Side-chain changes in a minibinder for a DUF4864 protein

The target was a DUF4864 domain-containing protein from Haloferacales.

Target sequence: MNEQYRRHGLPRPTPERSPAEVVELQLESLERNDNPYLGSGIETTYAFASAKRRRASGSLERFTRAARSDVYRPLLDYDRAATTPVEVSGDTARQEVVVVTPDGEEVRYEFRLSRQRGGEHDGCWLTDDIVPME

Starting binder sequence: SLVEELKKMTVKQMHEYFQNVMATLGQYGENLVEEAEKNGKSVEEAYEKIKVFEKIYDELFEIIRNIVKEQKAQ

Predicted starting complex, target first:
Amino acid sequence: MNEQYRRHGLPRPTPERSPAEVVELQLESLERNDNPYLGSGIETTYAFASAKRRRASGSLERFTRAARSDVYRPLLDYDRAATTPVEVSGDTARQEVVVVTPDGEEVRYEFRLSRQRGGEHDGCWLTDDIVPME
Amino acid sequence: SLVEELKKMTVKQMHEYFQNVMATLGQYGENLVEEAEKNGKSVEEAYEKIKVFEKIYDELFEIIRNIVKEQKAQ
């Protein structure tokens, strides 16, 4: 049995995480997308996706394919990232992120998050969308 | 055509269009299942419609992927 496929130790949503911490955690996971195992960064991003985002994505398979598309590939294994201060309004939050790829390309995204009310993740901030910016 | 309209959009606009369409269809699919169950009816018809929505997802995703790829190649 290959021990690399174990999933213990990946970050999980908790109510104590701020929206900025949720974004930072996802960026850290995506920076090393295949550590501790192949695709673990994308899997972490999916774990922090809201039910709304999961419904719009259609399936985990479709979510993964989108994460590897030309639009989102710059988030995978990026060289460095910079963020603006998170902007919180009630149960919603937005944070702009710029990643720099190993090839020197700067790509901008806006993370959009909401605080969950009810259900398994009550009180947790989850990602509703990662919007490619111009 | 849809392709011609999408080609006039920015990547952000194409993303927002895609997300709005799929979120709407996803919600509609959930509503169809709930209504069938509420009325004591088989959910088979609702799931057949959901399969159509999944096909729409795959087709629209591929259309947009090709447009974005073409834009980056130029």

Nothing here was measured: the structures were predicted, and every binding outcome was inferred from them.

The first variant made the change Phe61Trp in the binder's third helix, where phenylalanine rested against the target's Arg65 and Ala66. It ranked far worse than the starting sequence, which remained the working design. The calculation could not place the variant on the target with confidence, so there were no reliable new contacts to examine. Tryptophan is also aromatic, but its larger double ring may have fitted this patch of target helix poorly.

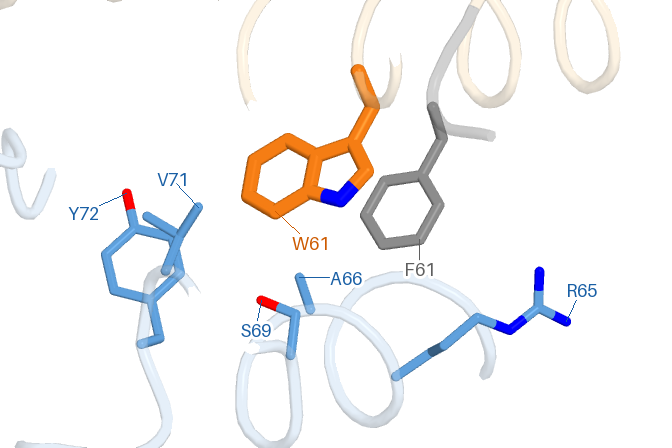
Phe61Trp is shown near the target's Arg65, Ala66 and Ser69, with the old side chain in gray, the new one in orange and target residues in blue. These views use one predicted model apiece and draw its polar contacts as dashes; only those that persist from model to model count as bonds in the text.

Phe61Thr replaced the same ring, beside the target's Arg65 and Ala66, with a small polar side chain. The calculation strongly disfavored it, and again no dependable complex emerged. Threonine probably could not cover the surface that a phenyl ring spans, including the methyl group of alanine and the carbon stem of arginine.

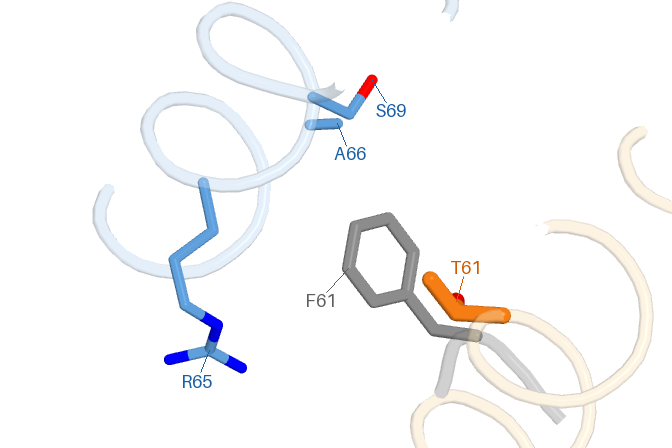
Phe61Thr is shown with the target's Arg65, Ala66 and Ser69.

In the binder's second helix, Glu30Arg reversed the charge of a residue that lay against the target's Arg55 and formed a salt bridge with it. This change was predicted to diminish binding greatly, and the binder's position became uncertain. The likely cause was that an attraction between opposite charges had given way to repulsion between arginines.

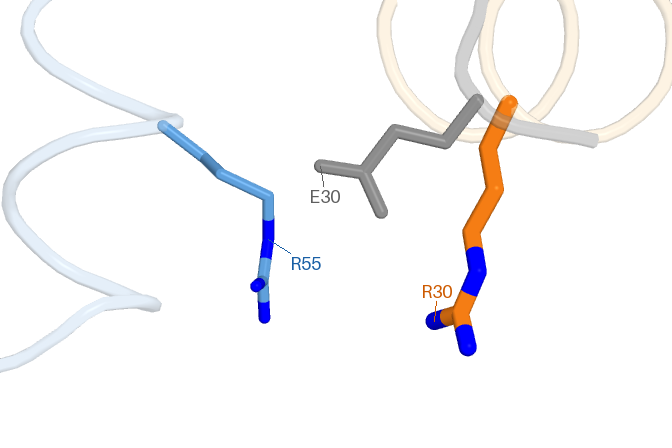
Glu30Arg is overlaid on the working design's pose beside the target's Arg55.

Val11Tyr altered the beginning of that helix, where the binder's valine nestled against the target's Val71 and Pro132. The variant ranked much worse and had no trustworthy bound arrangement. Valine and proline offer a compact nonpolar surface, and a long aromatic side chain tipped with a hydroxyl may have been too bulky to settle there.

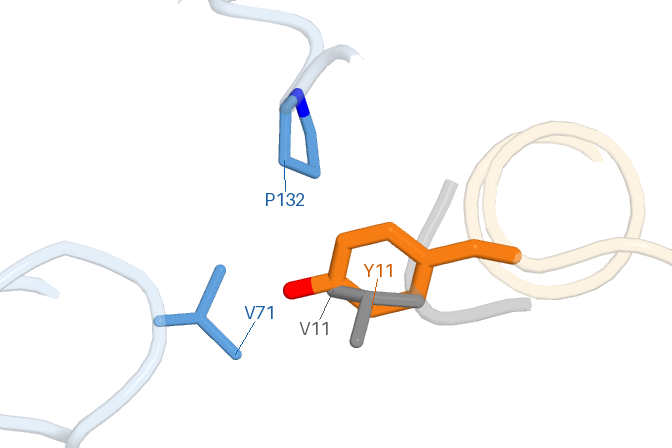
Val11Tyr is shown with the target's Val71 and Pro132.

Glu30Lys put a different positive residue in place of the glutamate paired with the target's Arg55. It was heavily disfavored by the calculation, which found no convincing way to dock it. Lysine and arginine differ in shape and hydrogen bonding, so their shared result pointed toward charge: this binder position seemed to need an acid facing the target's arginine.

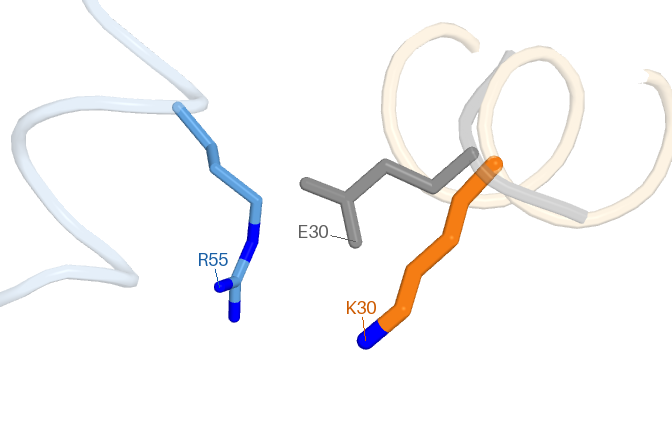
Glu30Lys is superimposed on the working design's pose next to the target's Arg55.

Lys12Glu reversed a charge in the other direction. The binder's Lys12, in the second helix, leaned on the target's Val131 and Met133 while sitting close to the like charge of its Arg112. Predicted binding fell sharply, and the complex could not be modelled reliably. Charge alone would have suggested a benefit from an acid near that arginine. Perhaps lysine's long carbon chain mattered more, through its nonpolar contacts, but the structures did not settle the question.

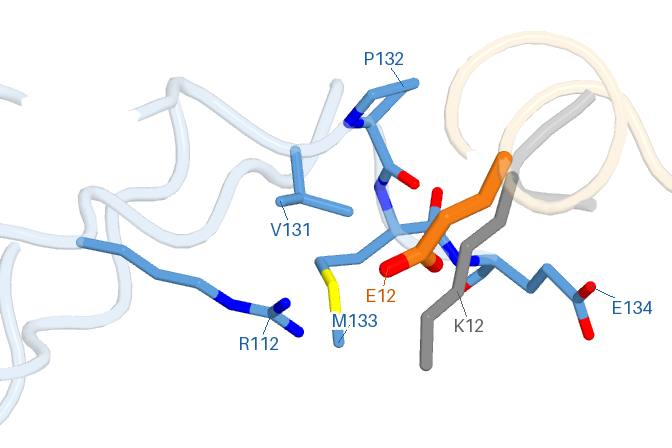
Lys12Glu is laid onto the working design's pose near the target's Arg112, Val131 and Met133.

One helical turn along, His15Met replaced a binder histidine that hydrogen-bonded to the target's Tyr72 and Asp129 and fitted against both, as well as against Val131 and Pro132. The variant ranked far below the working design, with no clear placement on the target. Methionine can supply nonpolar bulk, but it presumably could not replace the hydrogen bonds of the histidine ring.

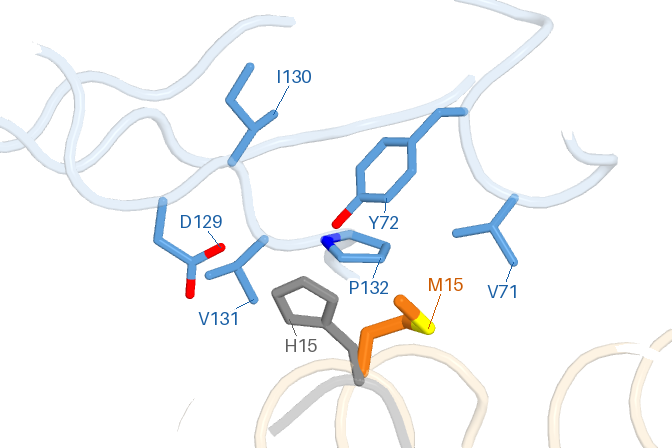
His15Met is shown among the target's Tyr72, Asp129, Val131 and Pro132.

Thr10Gln changed a loop residue just before the binder's second helix, one with no consistent contact with the target. The calculation disfavored it strongly and left the binding geometry unresolved. The contacts did not explain this result. Threonine often caps the start of a helix, so an effect on the binder's own structure was possible, though only as a conjecture.

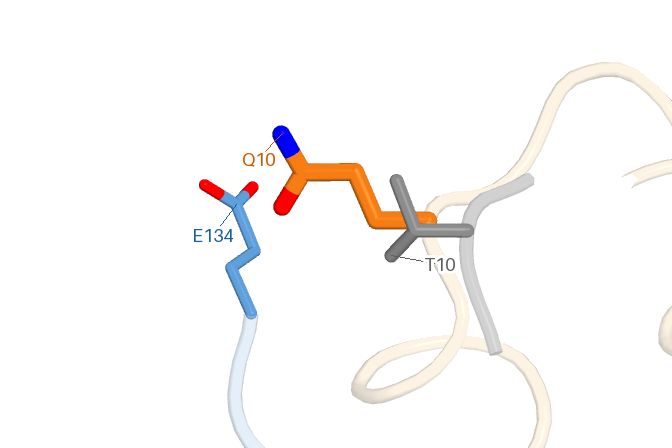
Thr10Gln is shown with the target's Glu134.

His15Ala trimmed to a methyl group the binder side chain that met the target's Tyr72, Asp129, Val131 and Pro132. A large loss of binding was predicted, and no credible complex was obtained. Since neither small alanine nor larger methionine could stand in, the site probably depended on histidine's combination of a flat shape and polar nitrogens.

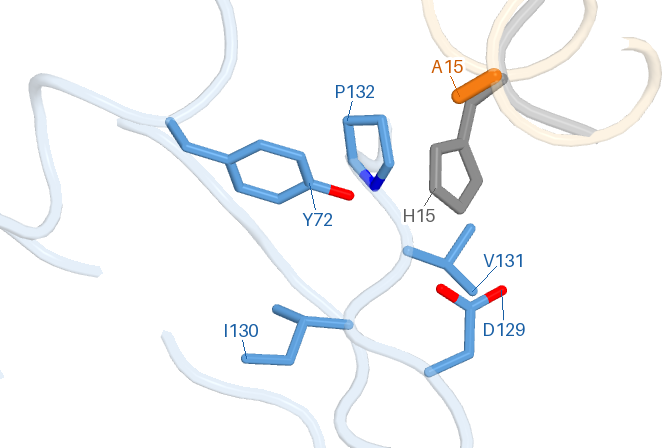
His15Ala is overlaid on the working design's pose among the target's Tyr72, Asp129, Val131 and Pro132.

Back in the binder's third helix, Tyr57Gln exchanged a ring that lay against the target's Ser57 and Arg62 for a flexible amide. This variant ranked much worse, and its contacts could not be assigned with confidence. Glutamine can form hydrogen bonds, as tyrosine can, so the missing feature was more likely the broad aromatic face.

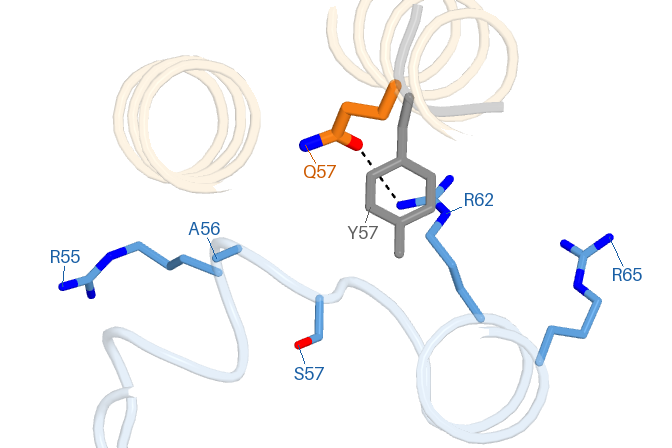
Tyr57Gln is shown near the target's Ala56, Ser57 and Arg62.

Phe61Ile placed a branched hydrocarbon where the binder's phenylalanine met the target's Arg65 and Ala66. It was predicted to diminish binding severely, and it yielded no well-defined interface. Being hydrophobic was apparently not enough. Taken with the tryptophan and threonine variants, the result suggested that this patch suited both the size and the flatness of phenylalanine.

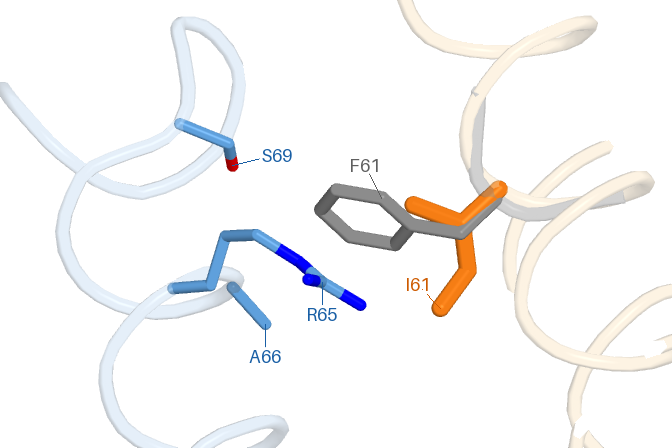
Phe61Ile is superimposed on the working design's pose beside the target's Arg65, Ala66 and Ser69.

Asp58Glu lengthened by one carbon an acid in the binder's third helix that formed salt bridges with the target's Arg62 and Arg65. The change was strongly disfavored by the calculation, leaving the binder without a reliable placement. The charge was the same, so geometry was the likely issue. Aspartate may have held its carboxylate at just the distance needed to engage both arginines.

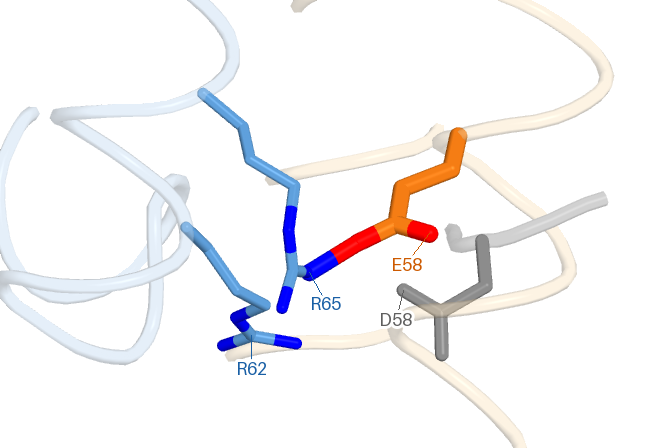
Asp58Glu is shown with the target's Arg62 and Arg65.

Near the end of the same helix, Lys72His replaced a lysine that ran alongside the target's Asp70. The variant ranked worse, so the starting sequence was still the working design. Histidine only grazed Asp70, and the binder's Val68 also lost its contact with the target's Val71. A shorter, mostly neutral side chain probably held this acidic loop less well, letting the end of the helix loosen from the target.

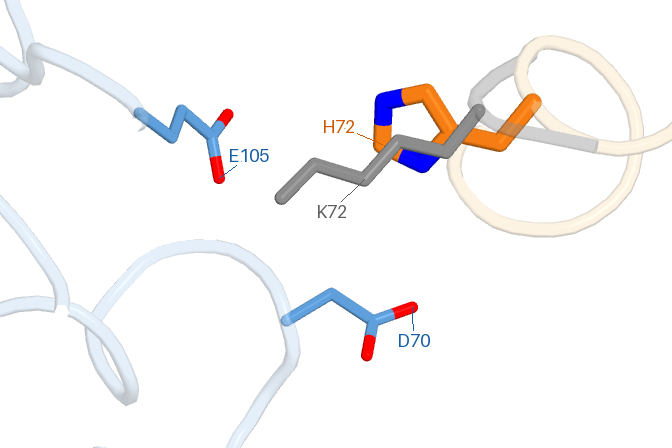
Lys72His is shown with the target's Asp70 and Glu105.

Gln19Met changed a residue in the binder's second helix that made only glancing contact with the target's Ala56 and Asp129. The calculation favored it, and this variant became the working design. Methionine settled against Ala56. It is similar in length to glutamine but nonpolar, so it plausibly covered the alanine's methyl group without the cost of drawing an amide out of water.

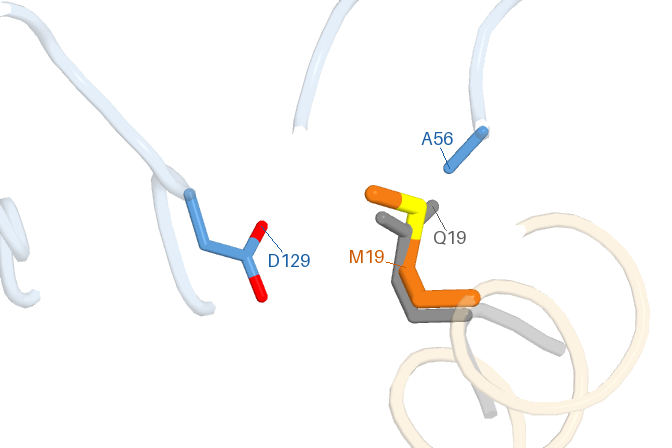
Gln19Met is shown with the target's Ala56 and Asp129.

With Met19 in place, Asp58Asn neutralized the binder's acid that bridged the target's Arg62 and Arg65. It ranked far worse than the working design and was not kept. No dependable bound structure was found. Asparagine has nearly the shape of aspartate without the charge, whereas glutamate had offered the charge with a longer reach. Together these variants implied that the arginines called for both a negative charge and a short side chain.

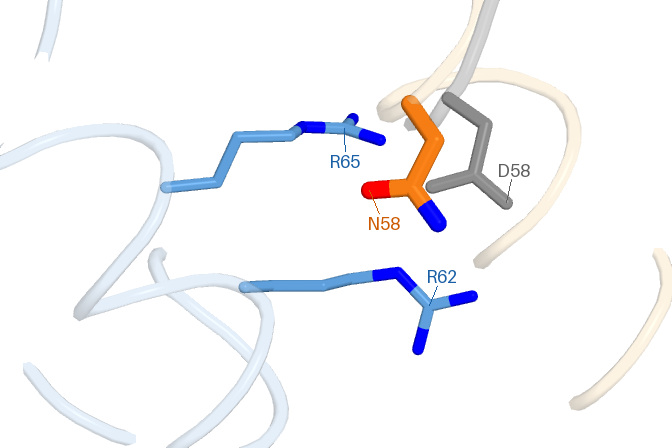
Asp58Asn is laid onto the working design's pose beside the target's Arg62 and Arg65.

Tyr57Trp, also made on the Met19 design, enlarged the binder's aromatic side chain next to the target's Ser57 and Arg62. It was predicted to boost binding and was carried forward. Tryptophan preserved those contacts and added hydrogen bonding to the target's backbone at Ala56 and Ser57, while the binder's Phe61 gained contact with the target's Ser69. The indole likely supplied the aromatic face that glutamine had lacked, along with an NH group able to reach backbone oxygens.

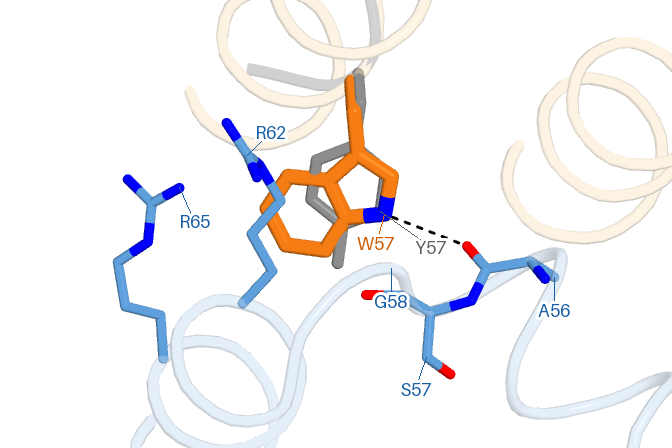
Tyr57Trp is shown near the target's Ala56, Ser57 and Arg62.

On the design carrying Met19 and Trp57, Ala23Gly removed a methyl group from the binder's second helix that just brushed the target's Ala56. The variant ranked better and became the working design. Glycine itself made only faint contact with the target's Arg55 and Ala56, but far away the binder's Lys72 gained a hydrogen bond to the backbone of the target's Asp70. The local contacts did not account for the result. Glycine usually makes a helix less stable, but here the extra room may have let the binder sit a little differently.

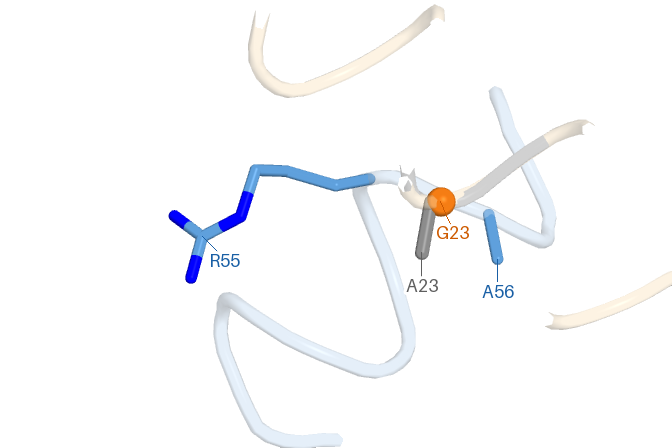
Ala23Gly is shown with the target's Arg55 and Ala56.

The best design overall combined Gln19Met, Ala23Gly and Tyr57Trp, and it ranked far better than the start. In its confidently predicted interface, the binder's Gln27 also lay against the target's Arg55 and hydrogen-bonded to it. The binder's Trp57 retained its backbone hydrogen bond to the target's Ala56, though not the one to Ser57.

Final binder sequence: SLVEELKKMTVKQMHEYFMNVMGTLGQYGENLVEEAEKNGKSVEEAYEKIKVFEKIWDELFEIIRNIVKEQKAQ

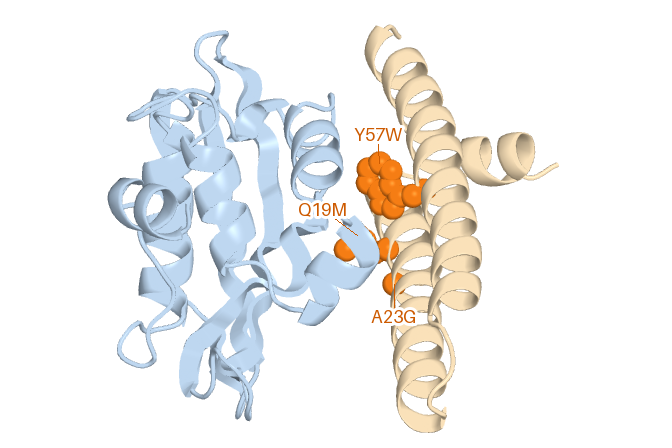
The whole final complex is shown with the target in pale blue, the binder in pale orange and the side chains that differ from the start as orange spheres.

What the predictions favored for this target was a pair of helices presenting acids and aromatic rings to its arginines. On the binder's third helix, that meant the short, charged Asp58 between the target's Arg62 and Arg65, and Phe61 against its Arg65, Ala66 and Ser69. It also meant tryptophan at binder position 57, reaching the target's backbone, and lysine at position 72, beside the target's Asp70. On the second helix, the predictions favored compact Val11 against the target's Val71 and Pro132, Lys12 along its Val131 and Met133, His15 hydrogen-bonded to its Tyr72 and Asp129, and acidic Glu30 opposite its Arg55. Around the target's Ala56, they preferred nonpolar methionine at binder position 19 and glycine at position 23.

The predictions argued against reversing the binder's charges at positions 12 and 30, lengthening or neutralizing Asp58, putting a bulky ring at position 11, or giving up the rings at positions 15, 57 and 61. They also favored leaving the binder's Thr10 in place, although it had no steady partner on the target. Tryptophan was favored at position 57 and strongly disfavored one turn away at position 61, which suggested that each side chain had to match the shape of its own patch as well as its chemistry.